# Mutating a nanobody against ComFB

The target was the competence protein ComFB from an Acidobacteriota bacterium: MSDASTDRVPDGNAQTSPAAQGEMRRVLGHSLDRIRNAVEVLACRMLEQKLEKCPEIDKSRESIEDMYCLALNRVPSLYYHSTTSFAMRLEEQGPPSDILEALDKAIDYAILKVGQNPPSRYRD

The starting binder was a 120-residue nanobody: QVQLVESGGGLVQAGGSLRLSCAASGSILVIFGMGWYRQAPGKQREVVATSDMFGDTNYADSVKGRFTISRDNDKNTVDLQMNNLKPEDTADYYCRAVLLSKSYRRETYWGQGTQVTVSS

Co-folded model of the target and the binder:
């Protein structure tokens, strides 16, 4: 239940309210909030599709968060939105195939590792 | 397989408007970008407008302020609203998508094209 008397949500999901003022990524007054890591979004879609094929794997929020983090920590970040020659044009070429392959493998690894040792086990 | 289907082309008087639409269907996990390209007779195909998976848009200088790209992620469609059309906008317009298939392969697809003719 979201308590209306609370001015800040503890889960950090106030992306359109107080968290935006206190945690904004700014450099010399310029907001960097439009710059996103494409690997974060890709990992969501790949992980979901792979887990749909694994009925025996624990799919609790905690396990999914662990899989996601473990996979992301094994793949380089991939930032988009730039006009410079060093920036990848996402809409023209998409991510490099070697990064896509690395993410595919990292997610398989994460499902295996977390599936063998679910985080609910760590709490106990 | 993925298929892109364009619609909305035709003949229009200078100063008029057209709206192009493109729908992507098939074995799609993520669309990294969709956009519109055009090719006039005897010229190279050029980018007109693009939209990436984060909603960031880019426009050719020649169409800025006149054309607006919009994307519907739920329907995997991209539309191009073309206002204040000029004879030099006459071209074949092609939809392009760069995507990740459900087999985790990065693939690029083009539509068959739709002709836009702007008469003076």
């Amino acid at each position: 239940m979201s308590d209306a008397s609370t001015d800040r949500v503890p889960d950090g999901n106030a992306q359109t309210s107080p968290a935006a003022q206190g945690e904004m990524r700014r450099v010399l007054g310029h907001s960097l909030d439009r710059i996103r890591n494409a690997v974060e979004v890709l990992a969501c879609r790949m992980l979901e599709q792979k887990l749909e094929k694994c009925p025996e794997i624990d799919k609790s929020r905690e396990s999914i968060e662990d899989m996601y983090c473990l996979a992301l920590n094994r793949v380089p970040s991939l930032y988009y939105h730039s006009t410079t020659s060093f920036a990848m044009r996402l809409e023209e070429q998409g991510p490099p195939s070697d990064i896509l392959e690395a993410l595919d493998k990292a997610i398989d690894y994460a499902i295996l590792k977390v599936g063998q040792n679910p985080p609910s086990r760590y709490r106990d | 397989q993925v298929q892109l289907v364009e619609s909305g082309g035709g003949l229009v008087q200078a100063g008029g408007s057209l709206r192009l639409s493109c729908a992507a269907s098939g074995s799609i996990l993520v669309i990294f970008g969709m956009g519109w390209y055009r090719q006039a007779p005897g010229k190279q195909r050029e980018v007109v407008a693009t939209s990436d998976m984060f909603g960031d848009t880019n426009y050719a200088d020649s169409v800025k302020g006149r054309f607006t790209i919009s994307r519907d992620n739920d329907k995997n469609t991209v539309d191009l609203q073309m206002n204040n059309l000029k004879p030099e906008d006459t071209a074949d317009y092609y939809c392009r998508a760069v995507l990740l298939s459900k087999s985790y392969r990065r693939e690029t697809y083009w539509g068959q094209g739709t002709q836009v003719t702007v008469s003076s």

The site centered on two helical stretches of the target, Ala38 to Lys50 and Thr84 to Gln93. Around them lay Arg36 in a strand, Ser82, Gly94 and Pro95 in loops, and helical Leu100 and Asp104.

All structures were computer models, and all binding outcomes were predictions rather than measurements. Numbering ran sequentially along each chain, without an antibody scheme. Each mutant was compared with the reference, the best design so far. Below, mutated residues are the binder's and their contact partners the target's.

## 1. Tyrosine 104 to alanine

In CDR3, Tyr104 lay against the target's Met46, Gln49 and Lys50 and hydrogen-bonded to Gln49. The predicted verdict on alanine was reduced binding. Ala104 only grazed the target's Asp104, its methyl group presumably too short to replace the ring.

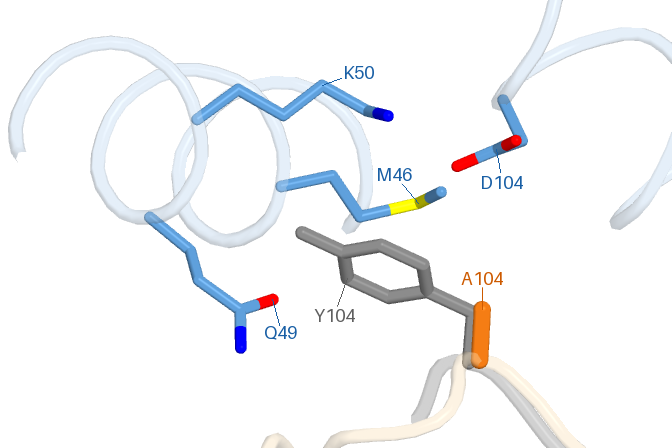
Tyrosine 104 (old, gray) to alanine (new, orange), with target Met46, Gln49, Lys50 and Asp104 in blue. Dashes in these pictures mark polar contacts in a single prediction; some don't hold up in repeat predictions, and the text doesn't count them.

## 2. Leucine 100 to phenylalanine

The binder's Leu100, in CDR3, rested on the target's own Leu100. Built from the reference, the phenylalanine mutant was predicted to be much the weaker binder. It had no reliable placement; perhaps the rigid ring fitted poorly where a branched chain had sat.

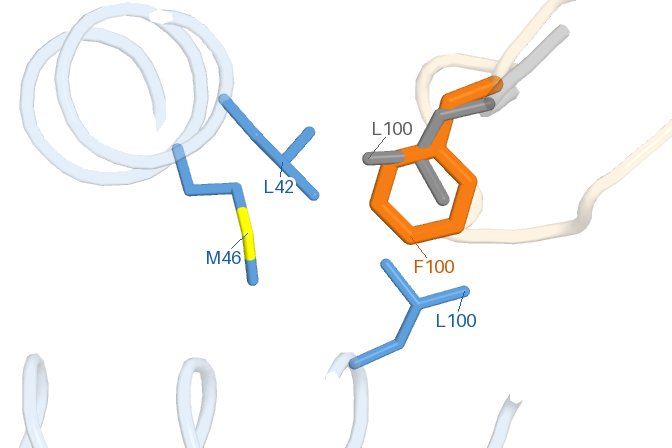
Leucine 100 to phenylalanine, with target Leu42, Met46 and Leu100.

## 3. Serine 101 to asparagine

Ser101 of CDR3 made no consistent contact with the target. Modelled in the complex, the asparagine mutant appeared to bind more strongly, and it became the reference. Asn101 also lacked a stable partner, so contacts did not explain the gain.

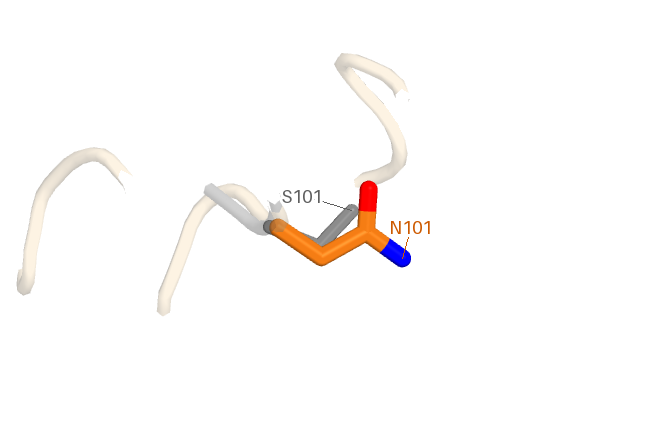
Serine 101 to asparagine, with no target residue near enough to draw.

## 4. Phenylalanine 54 to alanine

Phe54 of CDR2 nestled against the target's Arg36, Ala38, Val41 and Leu90. Per the model, alanine probably impaired recognition severely. The mutant could not be positioned with confidence, suggesting that the ring anchored CDR2 on this largely nonpolar patch.

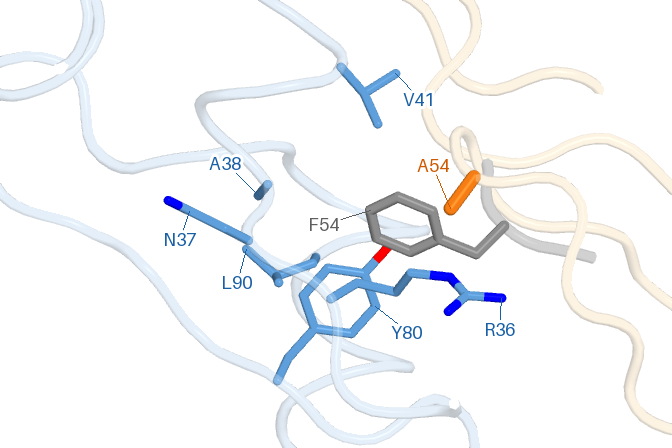
Phenylalanine 54 to alanine, with target Arg36, Ala38, Val41 and Leu90.

## 5. Tyrosine 104 to proline

In the current reference, Tyr104 touched the target's Met46, Lys50 and Asp104 and hydrogen-bonded to Gln49. The computed verdict on proline was greatly reduced binding. No dependable pose emerged. Proline lacks tyrosine's reach and restricts the backbone, which may have distorted CDR3.

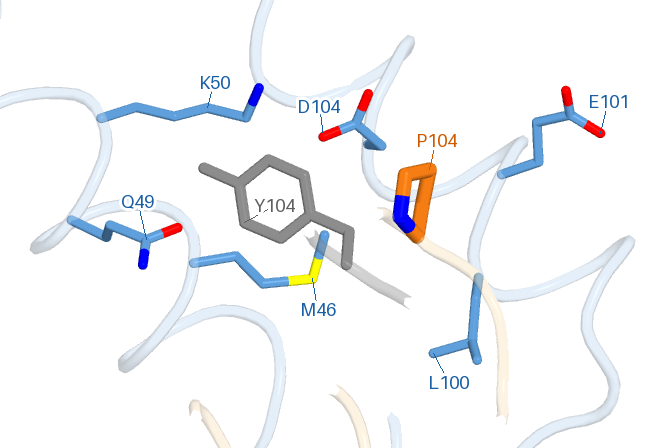
Tyrosine 104 to proline, with target Met46, Gln49, Lys50 and Asp104.

## 6. Tyrosine 104 to aspartate

This mutation replaced the same ring, beside the target's Met46, Gln49, Lys50 and Asp104. Against the reference, the mutant was a far weaker predicted binder. Its placement was uncertain. A short carboxylate probably covered Met46 poorly and may have been repelled by the target's Asp104.

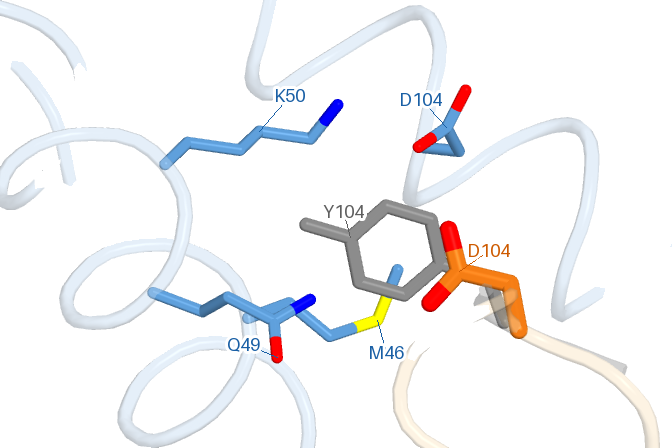
Tyrosine 104 to aspartate, with target Met46, Gln49, Lys50 and Asp104.

## 7. Serine 51 to asparagine

Ser51 of CDR2 only brushed the target's Glu91. In the modelled complex, the asparagine mutant seemed no different as a binder and was not kept. Asn51 had no lasting contact, while binder Val30 left target Arg45 and binder Phe54 left target Val41. Position 51 appeared peripheral.

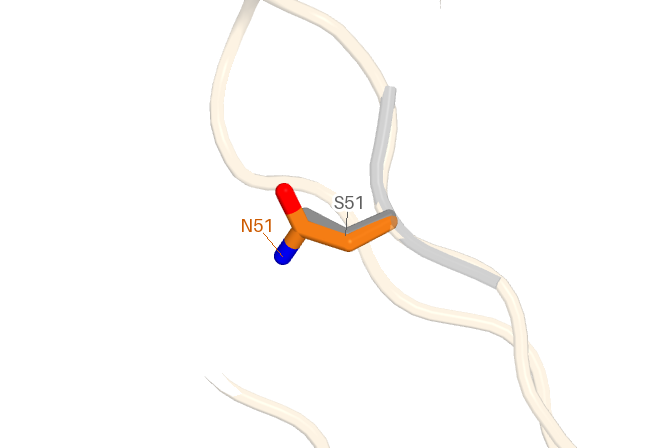
Serine 51 to asparagine, with the old binder overlaid on the new pose and no target residue close enough to show.

## 8. Tyrosine 104 to isoleucine

Tyr104 offered both a ring against the target's Met46, Lys50 and Asp104 and a hydrogen bond to Gln49. According to the model, isoleucine probably impaired recognition. Ile104 still met Met46 and Asp104 but lost Lys50 and the hydrogen bond. Nonpolar bulk alone seemed insufficient.

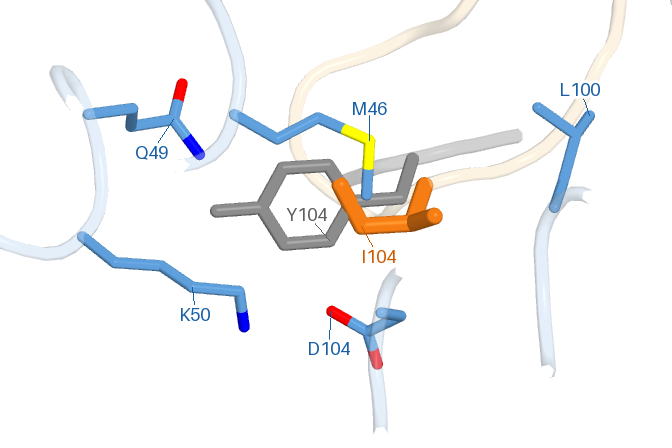
Tyrosine 104 to isoleucine, with target Met46, Gln49, Lys50 and Asp104.

## 9. Phenylalanine 54 to asparagine

Phe54 spanned the target's Arg36, Ala38, Val41 and Leu90. For asparagine, the predicted verdict was reduced binding. Asn54 kept Arg36 and hydrogen-bonded to the target's Tyr80, but that bond apparently could not repay the lost nonpolar contacts.

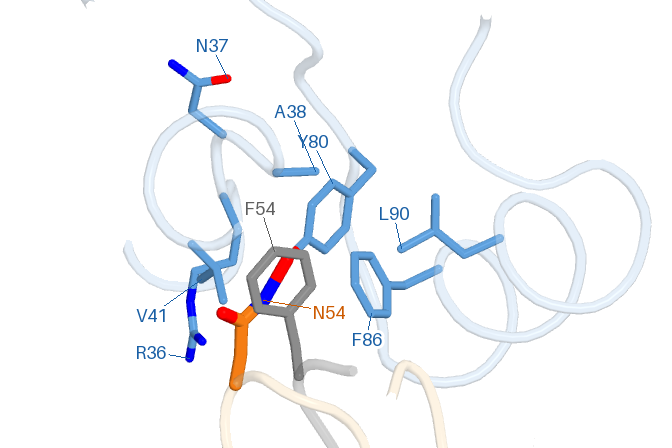
Phenylalanine 54 to asparagine, with target Arg36, Val41, Tyr80 and Leu90.

## 10. Leucine 100 to phenylalanine

The binder's Leu100, still against the target's Leu100, was now mutated alongside Asn101. This mutant was computed to be far weaker than the reference. Again no trustworthy pose was found, so the neighboring asparagine had evidently not made the ring acceptable.

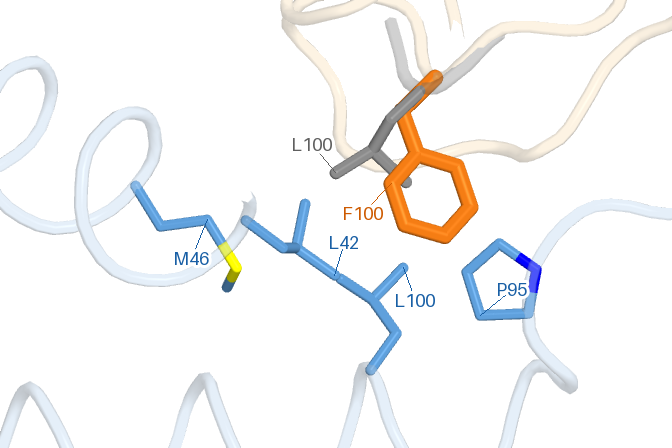
Leucine 100 to phenylalanine, with target Leu42, Met46, Pro95 and Leu100.

## 11. Leucine 29 to arginine

Leu29 of CDR1 leaned on the target's Arg45, Met46 and Gln49. Modelled with the target, the arginine mutant looked a much weaker binder. Its binding mode was unresolved. The mutation plausibly sacrificed nonpolar packing while bringing positive charge close to Arg45.

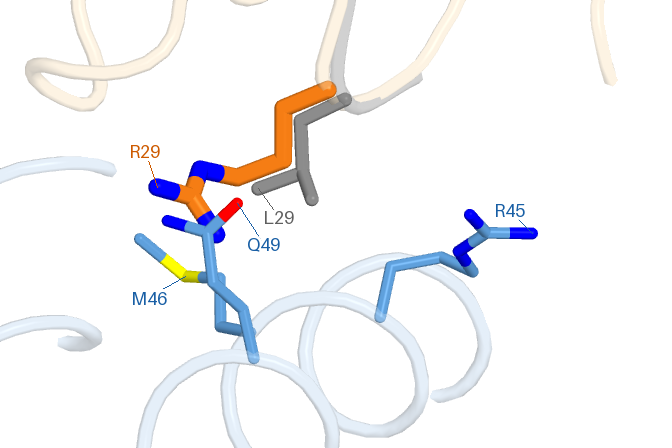
Leucine 29 to arginine, overlaid on the earlier design's pose, with target Arg45, Met46 and Gln49.

## 12. Phenylalanine 32 to leucine

Phe32 of CDR1 pressed against the target's Leu42, Leu90, Gly94 and Pro95. Per the model, leucine probably enhanced recognition, and this mutant became the reference. Leu32 only skimmed Leu90, Glu91, Gly94 and Pro95, but the binder's Asp56 gained a salt bridge to the target's Arg36. The smaller side chain may have let the binder settle differently.

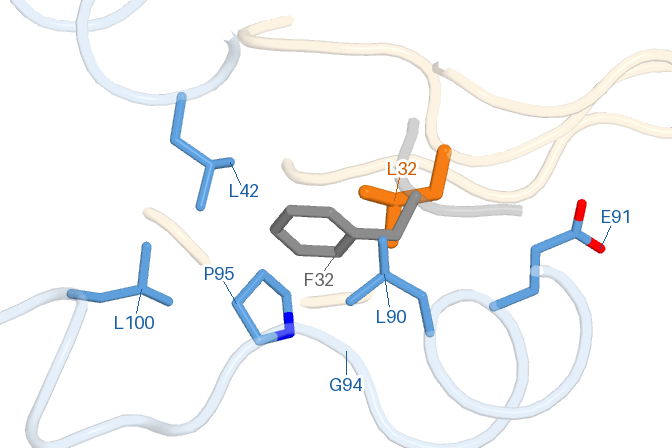
Phenylalanine 32 to leucine, with target Leu42, Leu90, Glu91, Gly94 and Pro95.

## 13. Phenylalanine 54 to glutamate

Phe54 now added a backbone hydrogen bond to the target's Arg36 while covering Arg36, Ala38, Val41 and Leu90. The computed verdict on glutamate was reduced binding. Glu54 formed a salt bridge with Arg36 and a hydrogen bond with Tyr80. Binder Met53 reached target Ala38, and the two Leu100 residues parted. Even complementary charge seemed worth less than the ring's packing.

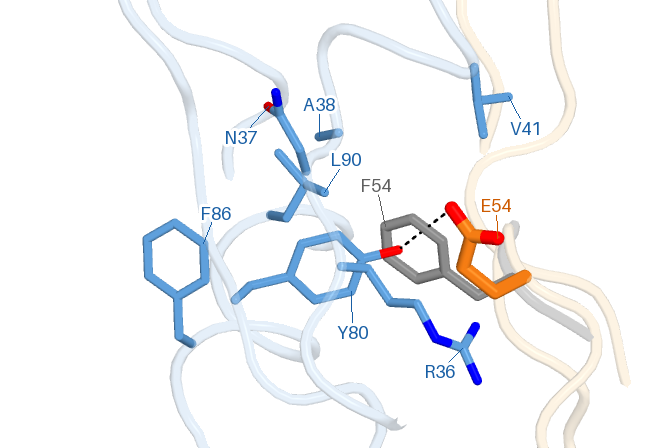
Phenylalanine 54 to glutamate, with target Arg36, Val41, Tyr80 and Leu90.

## 14. Leucine 100 to phenylalanine

With Leu32 in place, the binder's Leu100 touched the target's Pro95 and Leu100. Made from this reference, the mutant was predicted to bind far more weakly. Phe100 kept both partners, but the pose shifted. Binder Val30, Met53 and Tyr104 gained contacts, whereas Leu29 and Lys102 lost their contact and backbone hydrogen bond, respectively, with target Gln49, and Val98 left target Glu91. The ring apparently fitted only by displacing the binder.

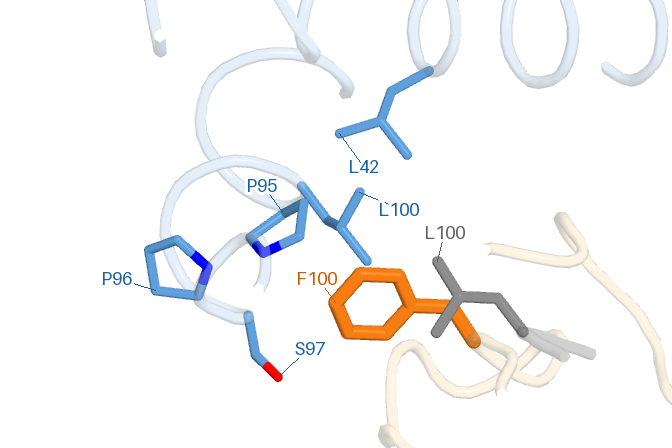
Leucine 100 to phenylalanine, with target Leu42, Pro95 and Leu100.

## 15. Valine 30 to glutamate

Val30 of CDR1 sat against the target's Arg45. In the model, the glutamate mutant seemed a weaker binder. Glu30 made a salt bridge with Arg45 and reached Leu42, but binder Phe54 lost target Leu90. That loss, or placing a charge beside Leu42, may have outweighed the ion pair.

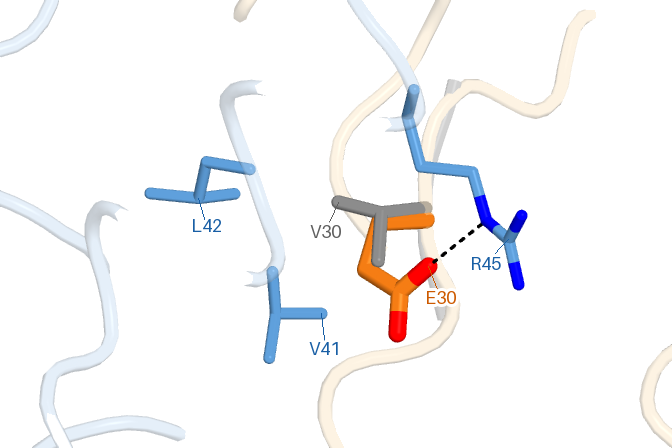
Valine 30 to glutamate, with target Val41, Leu42 and Arg45.

## 16. Phenylalanine 54 to tryptophan

Phe54 covered the target's Arg36, Ala38, Val41 and Leu90, its backbone bonded to Arg36. By prediction, tryptophan probably left recognition intact, and the reference stayed. Trp54 covered the same patch plus Tyr80, without the backbone bond. Binder Met53 lost target Leu90, and the Leu100 pair separated. Aromatic coverage seemed sufficient, with no net reward for extra size.

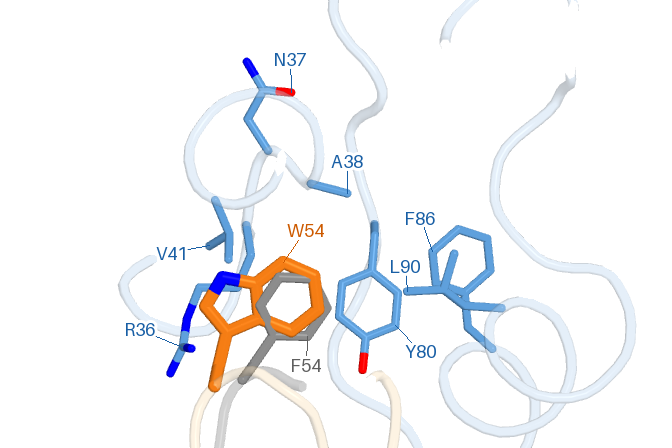
Phenylalanine 54 to tryptophan, with target Arg36, Ala38, Val41, Tyr80 and Leu90.

## 17. Leucine 99 to isoleucine

Leu99 of CDR3 had no regular partner on the target. The predicted verdict on isoleucine was unchanged binding, so it was not adopted. Ile99 likewise stayed clear, which probably explained the tolerance. A new salt bridge from binder Arg96 to target Glu91 brought no evident benefit.

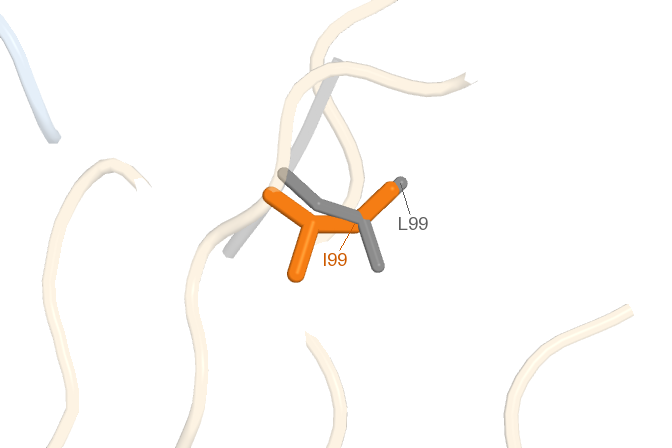
Leucine 99 to isoleucine, with no target residue within drawing range.

## The final design

The best design was mutant 12, carrying serine 101 to asparagine and phenylalanine 32 to leucine: QVQLVESGGGLVQAGGSLRLSCAASGSILVILGMGWYRQAPGKQREVVATSDMFGDTNYADSVKGRFTISRDNDKNTVDLQMNNLKPEDTADYYCRAVLLNKSYRRETYWGQGTQVTVSS

It was predicted to bind far better than the start, with moderate confidence in the modelled interface.

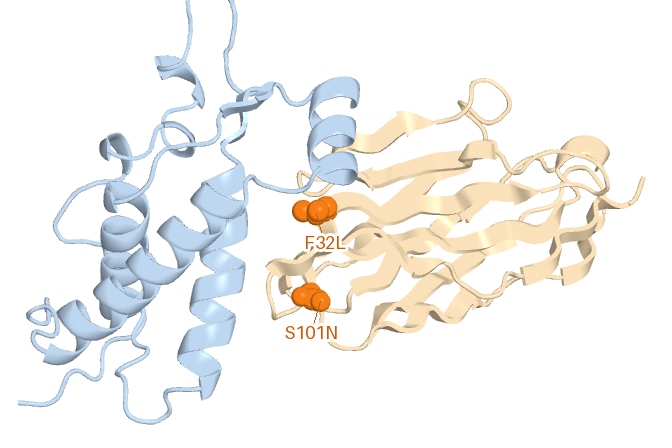
The final complex, with the target pale blue, the binder pale orange and the mutated side chains as orange spheres.

## What the predictions favored

The predictions favored an aromatic ring at binder position 54, over the target's Arg36, Ala38, Val41 and Leu90, and tyrosine at 104, beside the target's Met46 and Asp104. They preferred leucine at 100 against the target's Pro95 and Leu100, and nonpolar Leu29 and Val30 along the target's Arg45. Leucine at 32 and asparagine at 101 helped despite little or no direct contact. The binder's Met53, Asp56, Lys102 and Arg106 also supported the interface but were never varied.

The predictions disfavored phenylalanine at 100, arginine at 29, small or polar residues at 54, and every tested replacement of Tyr104. They also argued against trading nonpolar packing for salt bridges: glutamate at 30 or 54 paired with a target arginine, yet predicted binding fell both times.